# Mutations in a minibinder against a bacterial ABM domain-containing protein

Target, a bacterial ABM domain-containing protein: MTIEYIRYVLVEHEPAALIAAYEQARVHLDMAPECLAYDLTQCDDEPNSLILRIEWTSGAAHMQGFRRGPHFPPFLAAIRAFIPEIAEMRHYRPRIVSGS

Starting design, a minibinder of 91 residues: GKAKYIDLERIIDGEKMYLDVFLRDREEGNDEYIEVIVFAKDKEGSTNLYKLRVDKKSDEINEEDLKKIKDEKKREVVEEIVKEAVKKYKQ

This is the structural model for those sequences.
């Protein structure tokens, strides 16, 4: 399992537009067996700063399964306008330190 | 503005890299350029993000943006990718 964080810092678009785009795009993650979970979060102090967190079954499942599969093109199309405002996009090993 | 998407692959130091390239026209004051965003991903999904400006008339990549890429091999590959992507973008 790997965690992908995508940080948006919006300048040209309102946060509501990005949120609406992900409400449309999420169905394509819902249908992808490689995607275990996702959430979109917004910074309290900076409403134009948002983070999408995606749990993938593995980095290979993301890059060779989802990215090469039928759900990626419509997912990309739904959010394409916002991609220039991505500030960071990285994979992280999960649960190095965890608790509940 | 709408961004054009180009999907490319390259082998860098024996590793296959997946490249998602997004291009769009931009204006800042009197400067017109093509904004190029490169997401360079390895097979495990580790991603490097590069943002470069390209002069619309000369197709020259902004030198300050290139110099931000400190790894010389990565800089050369990104430069080649951006040149290829700009050609496709202008077709």

The site spanned a helical region of the target, a loop and the strand from A87 to H91. Target residues M63, F72, L76, I83, P84, I86 and M89 offered nonpolar surface, while E12, R67, R68 and R80 supplied charges. The binder faced this site with four strands.

All structures were predicted, and every binding verdict was computed from their interfaces rather than measured. Each trial mutated the working design, the best variant up to that point, and was compared with it.

## Trial 1: K43→P

The mutation K43→P left computed binding about the same and was not kept. In this binder loop, lysine and proline alike only grazed target G59, A60, M63 and Q64. With so little contact, the position apparently tolerated both the loss of a charge and a more constrained backbone.

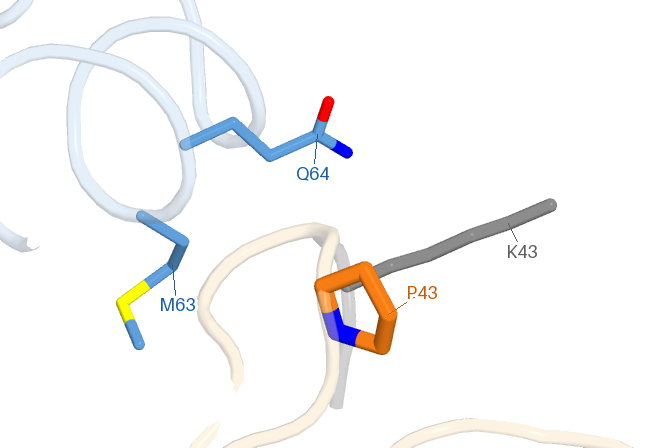
K43→P near target M63 and Q64, with the old side chain in gray, the new one in orange and target residues in blue. Here and below, any dashes link polar atoms that lie close in one sampled model; the discussion ignores those that don't recur across predictions.

## Trial 2: D20→A

With D20→A, the design was expected to be a weaker binder. D20, on the binder's second strand, had formed a salt bridge with target R67, and the alanine variant could not be placed reliably on the target. Alanine cannot pair with arginine, so the missing carboxylate was a likely cause.

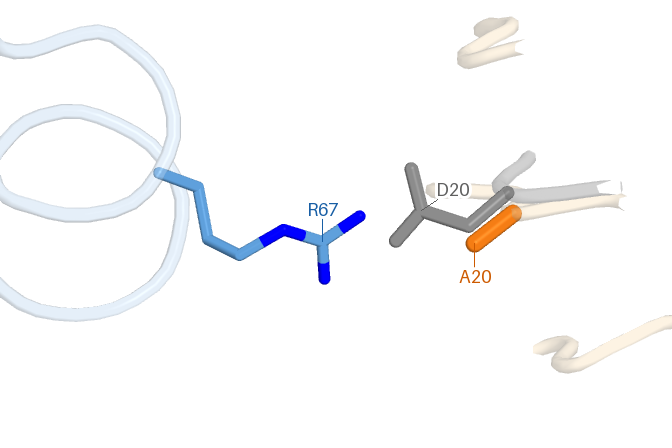
D20→A beside target R67.

## Trial 3: D20→Y and I37→N

Together, D20→Y and I37→N came out behind in the prediction. Binder D20 had paired with target R67, and I37, on the binder's third strand, had rested against target P84. No dependable bound arrangement emerged afterwards. Tyrosine removed a negative charge and asparagine made a nonpolar contact polar, but this trial could not separate their effects.

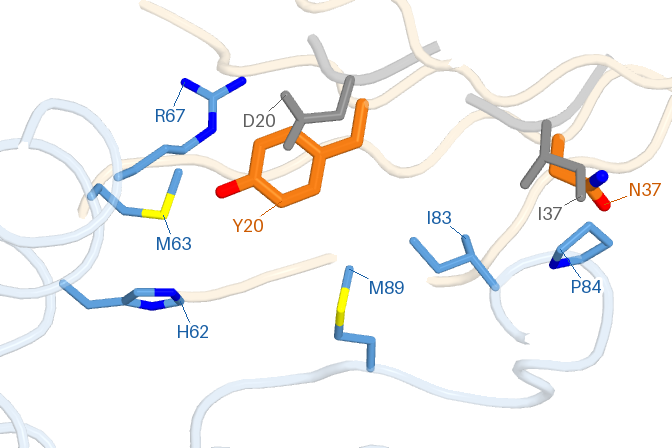
D20→Y and I37→N among target H62, M63, R67, I83, P84 and M89.

## Trial 4: R24→K

Computed binding went down with R24→K. From the binder's second strand, arginine had formed a salt bridge with target E12 while lying against target P84. Lysine kept the charge, yet the modelled complex became uncertain. Arginine's longer reach and flat guanidinium group may have been needed to serve both partners.

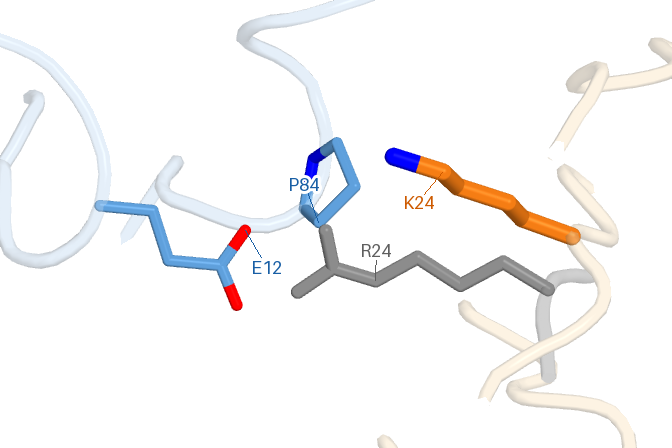
R24→K with target E12 and P84.

## Trial 5: I37→S

The I37→S variant was expected to be a weaker binder. Binder I37 had covered target P84, whereas the serine variant had no trustworthy placement. Serine, like the asparagine tried earlier, is polar and offers little hydrocarbon to a proline ring, which suggested that this position needed nonpolar bulk.

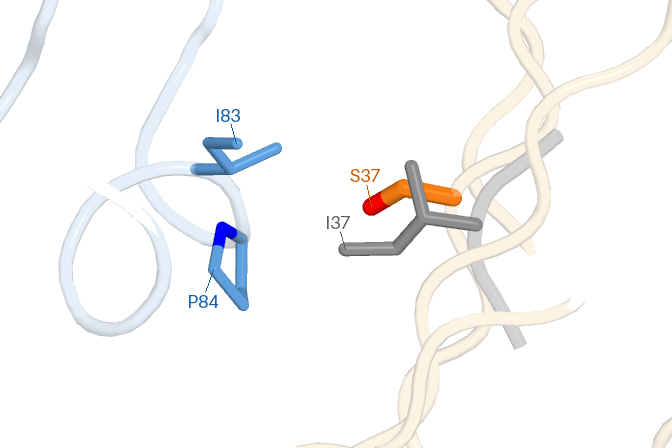
I37→S next to target I83 and P84.

## Trial 6: K51→S

K51→S fell behind in the prediction, so the starting sequence remained the working design. K51, on the binder's fourth strand, had hydrogen-bonded to the backbone of target P84 and I86. With serine, the binding mode was unresolved. Its hydroxyl can also donate a hydrogen bond, but the side chain was probably too short to reach that backbone.

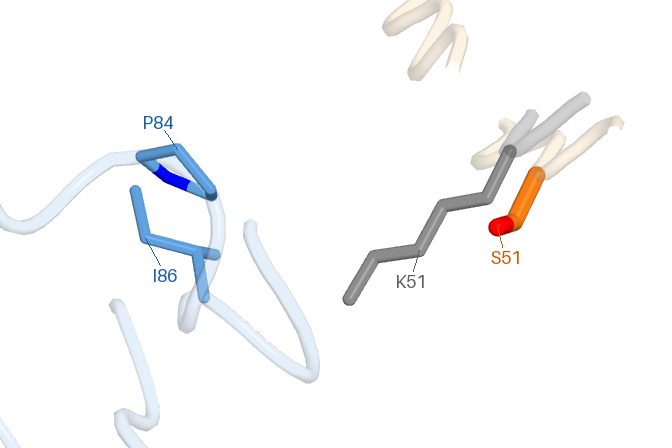
K51→S opposite target P84 and I86.

## Trial 7: K2→E

Computed binding went up with K2→E, and the mutation entered the working design. Lysine, in the binder's N-terminal loop, had made no lasting contact with the target. Glutamate lay along target R80 and formed a salt bridge with it, so the benefit plausibly came from giving that arginine an opposite charge. Elsewhere, binder E44 gained a backbone hydrogen bond to target H91, which may also have helped.

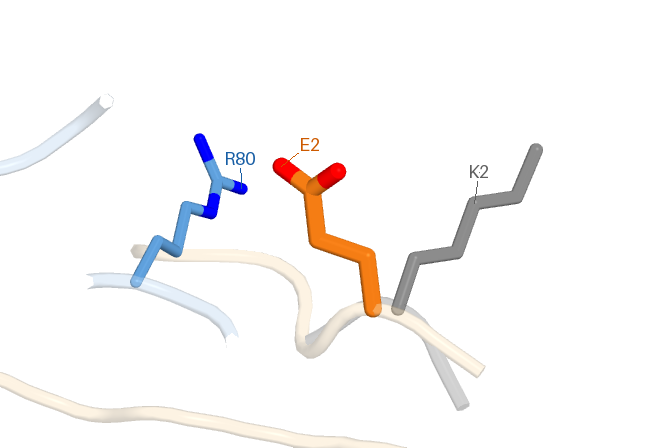
K2→E beside target R80.

## Trial 8: T47→N

T47→N lowered computed binding and was set aside. Threonine, on the binder's fourth strand, had sat against target M89. Asparagine instead hydrogen-bonded to the backbone of M89 and made a backbone hydrogen bond to target R90. Polar groups must shed water to form such bonds, and the return may have been too small to replace the nonpolar contact with methionine.

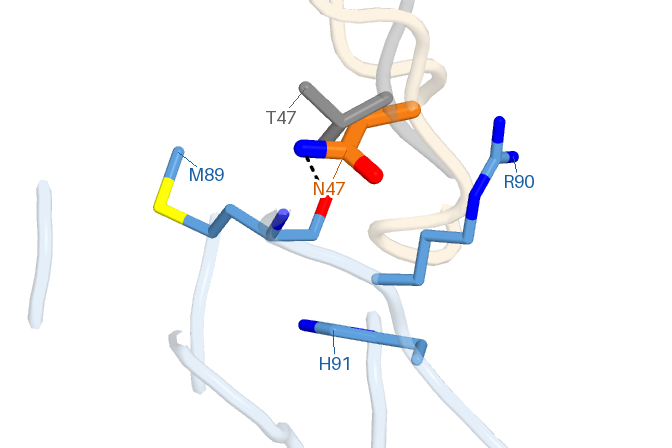
T47→N alongside target M89, R90 and H91.

## Trial 9: Y5→D

The design carrying Y5→D came out behind in the prediction. Tyrosine, on the binder's first strand, had contacted target L76 and hydrogen-bonded to target R67, while aspartate merely brushed target R80. Binder E2 also lost its packing and salt bridge with R80, and binder A3 lost its backbone hydrogen bond to the same arginine. A short, charged side chain suits leucine poorly, and losing this anchor may have loosened the neighbouring loop.

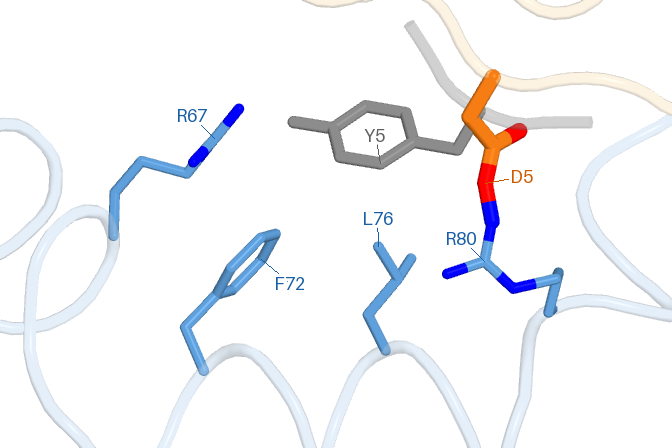
Y5→D with target R67, F72, L76 and R80.

## Trial 10: F39→W

F39→W was expected to give a weaker binder. On the binder's third strand, tryptophan met the same target residues as phenylalanine: I83, I86 and M89. Binder K41 gained a salt bridge with target E4 and contact with target M89, but binder Y18 came away from target R68. The larger ring may have shifted how the binder sat, although the contacts alone did not explain the decline.

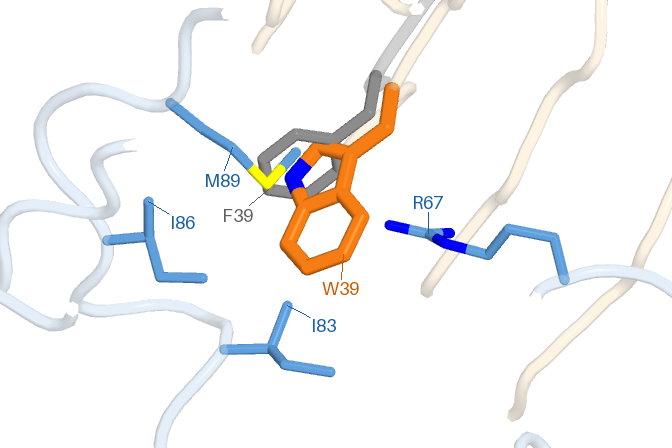
F39→W amid target R67, I83, I86 and M89.

## Trial 11: F39→Y

Computed binding went down sharply with F39→Y. Binder F39 had nestled against target I83, I86 and M89, but the tyrosine variant yielded no convincing complex. The added hydroxyl probably crowded this nonpolar patch or was buried without a partner. Together with the tryptophan result, this pointed to a close fit around a plain phenyl ring, and F39 stayed.

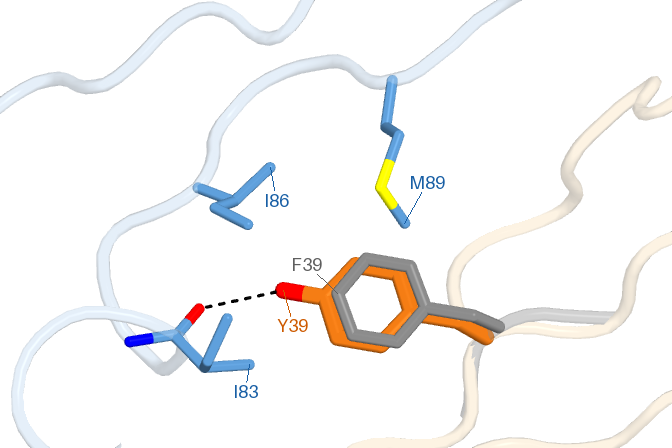
F39→Y facing target I83, I86 and M89.

## Trial 12: Y5→M and L19→F

The pair Y5→M and L19→F came out ahead in the prediction, and both were carried forward. Binder M5 kept the contact with target L76 but lacked tyrosine's hydrogen bond to target R67. Position 19, on the binder's second strand, had no consistent target contact as either leucine or phenylalanine. Flexible methionine may have fitted the nonpolar surface better, or F19 may have supported the binder's own fold. Neither mutation was tested alone, so neither could be credited.

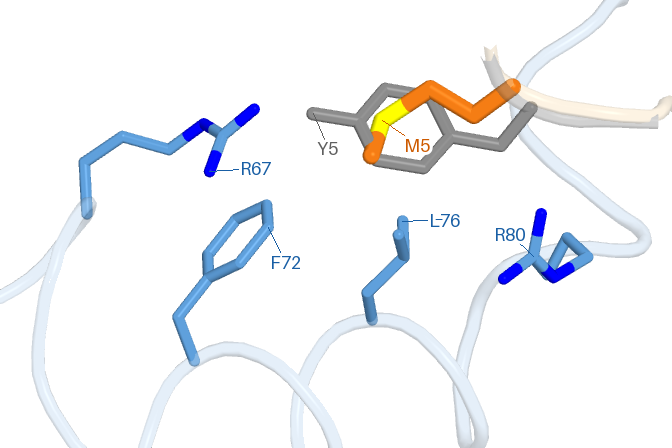
Y5→M near target R67, F72, L76 and R80.

## Trial 13: A3→V

With A3→V, the variant was expected to be a much stronger binder and became the working design. Alanine, in the binder's N-terminal loop, had made a backbone hydrogen bond to target R80. Valine instead packed against target R80 and P84, and binder M5 now reached target F72. The branched side chain probably filled space between the arginine and the proline ring, which may also have seated the first strand more closely.

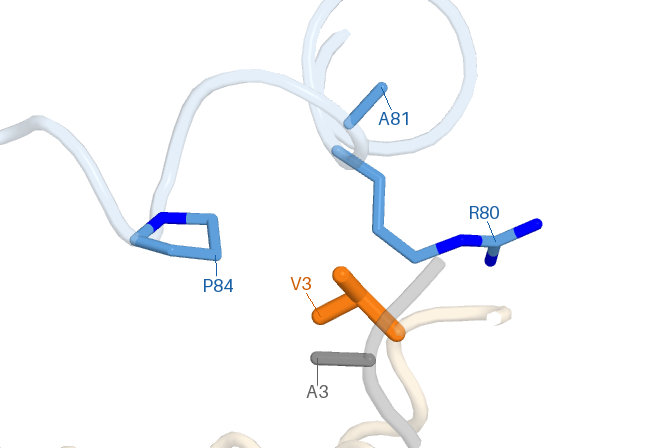
A3→V beside target R80, A81 and P84.

## Trial 14: M5→L

M5→L finished about level in the prediction, and the working design kept methionine. Binder M5 had touched target F72 and L76, whereas leucine touched only L76. This suggested that nonpolar contact with L76 mattered more than reaching F72.

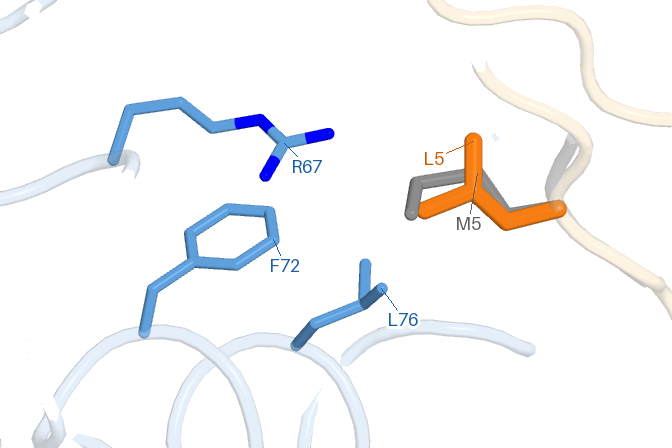
M5→L with target R67, F72 and L76.

## Trial 15: V3→E

V3→E came out far behind in the prediction. Glutamate stayed against target R80 and added a salt bridge to it, but gave up valine's contact with target P84. Binder F22 exchanged target L76 for P84, binder M5 lost target F72, and binder L49 lost target A87. Although glutamate had been favored at binder position 2, here it seemed to disturb nonpolar packing that was worth more than the new charge pair.

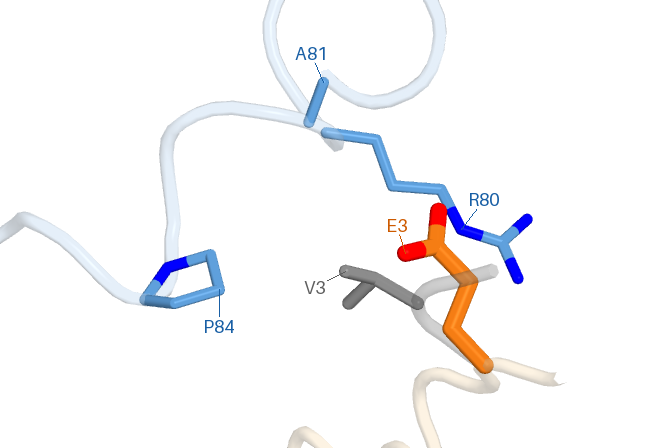
V3→E next to target R80, A81 and P84.

## Trial 16: L49→I

Computed binding dropped with L49→I, so leucine was retained. From the binder's fourth strand, leucine had lain against target I86 and A87, while isoleucine met target E88 instead. Binder K51 lost its hydrogen bond to the backbone of target I86, and the backbone hydrogen bond to target H91 passed from binder E44 to G45. Branching closer to the main chain may have displaced this strand along the target.

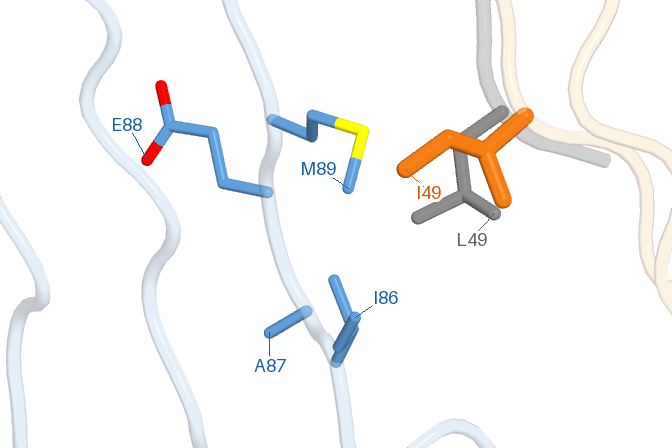
L49→I alongside target I86, A87, E88 and M89.

## The final design

The best design overall carried K2→E, A3→V, Y5→M and L19→F. It was expected to be a much stronger binder than the starting design, and its interface was predicted with confidence.

Final sequence: GEVKMIDLERIIDGEKMYFDVFLRDREEGNDEYIEVIVFAKDKEGSTNLYKLRVDKKSDEINEEDLKKIKDEKKREVVEEIVKEAVKKYKQ

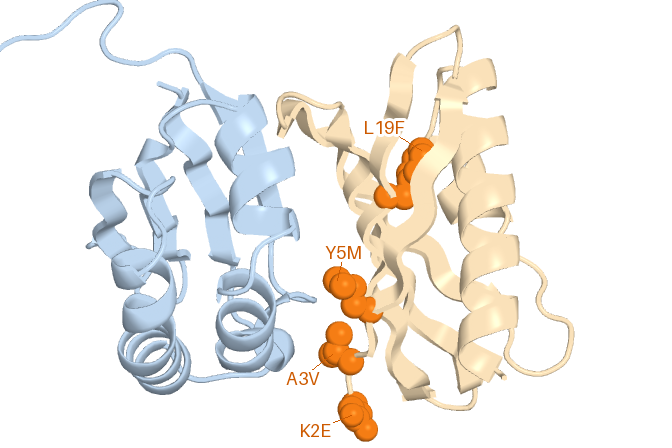
The whole final complex, with the target in pale blue, the binder in pale orange and the side chains that differ from the start as orange spheres.

## What this target wants from a binder

The predictions favored closely fitted nonpolar side chains over the target stretch from I83 to M89. On the binder, that meant phenylalanine at 39 against target I83, I86 and M89, isoleucine at 37 against target P84, and leucine at 49 against target I86 and A87. Valine at 3, touching target R80 and P84, gave the largest computed gain. At binder position 5, methionine and leucine served about equally beside target L76.

Around this core, the predictions favored complementary charges with enough reach: binder E2 for target R80, binder D20 for target R67, and binder R24 for target E12. They also favored the long binder K51 for bonding to the target backbone at P84 and I86. Binder D7, Y18, F22, R26, K41 and E44 contacted the target in the final model but were never varied, so their preferences remained untested.

The predictions disfavored acidic residues at binder positions 3 and 5, a small polar residue at 37, and short, uncharged replacements at 20 and 51. Even the conservative mutations R24→K, F39→Y, F39→W and L49→I lowered computed binding. New polar bonds that came at the expense of nonpolar packing, as with T47→N and V3→E, also left the design behind in the prediction.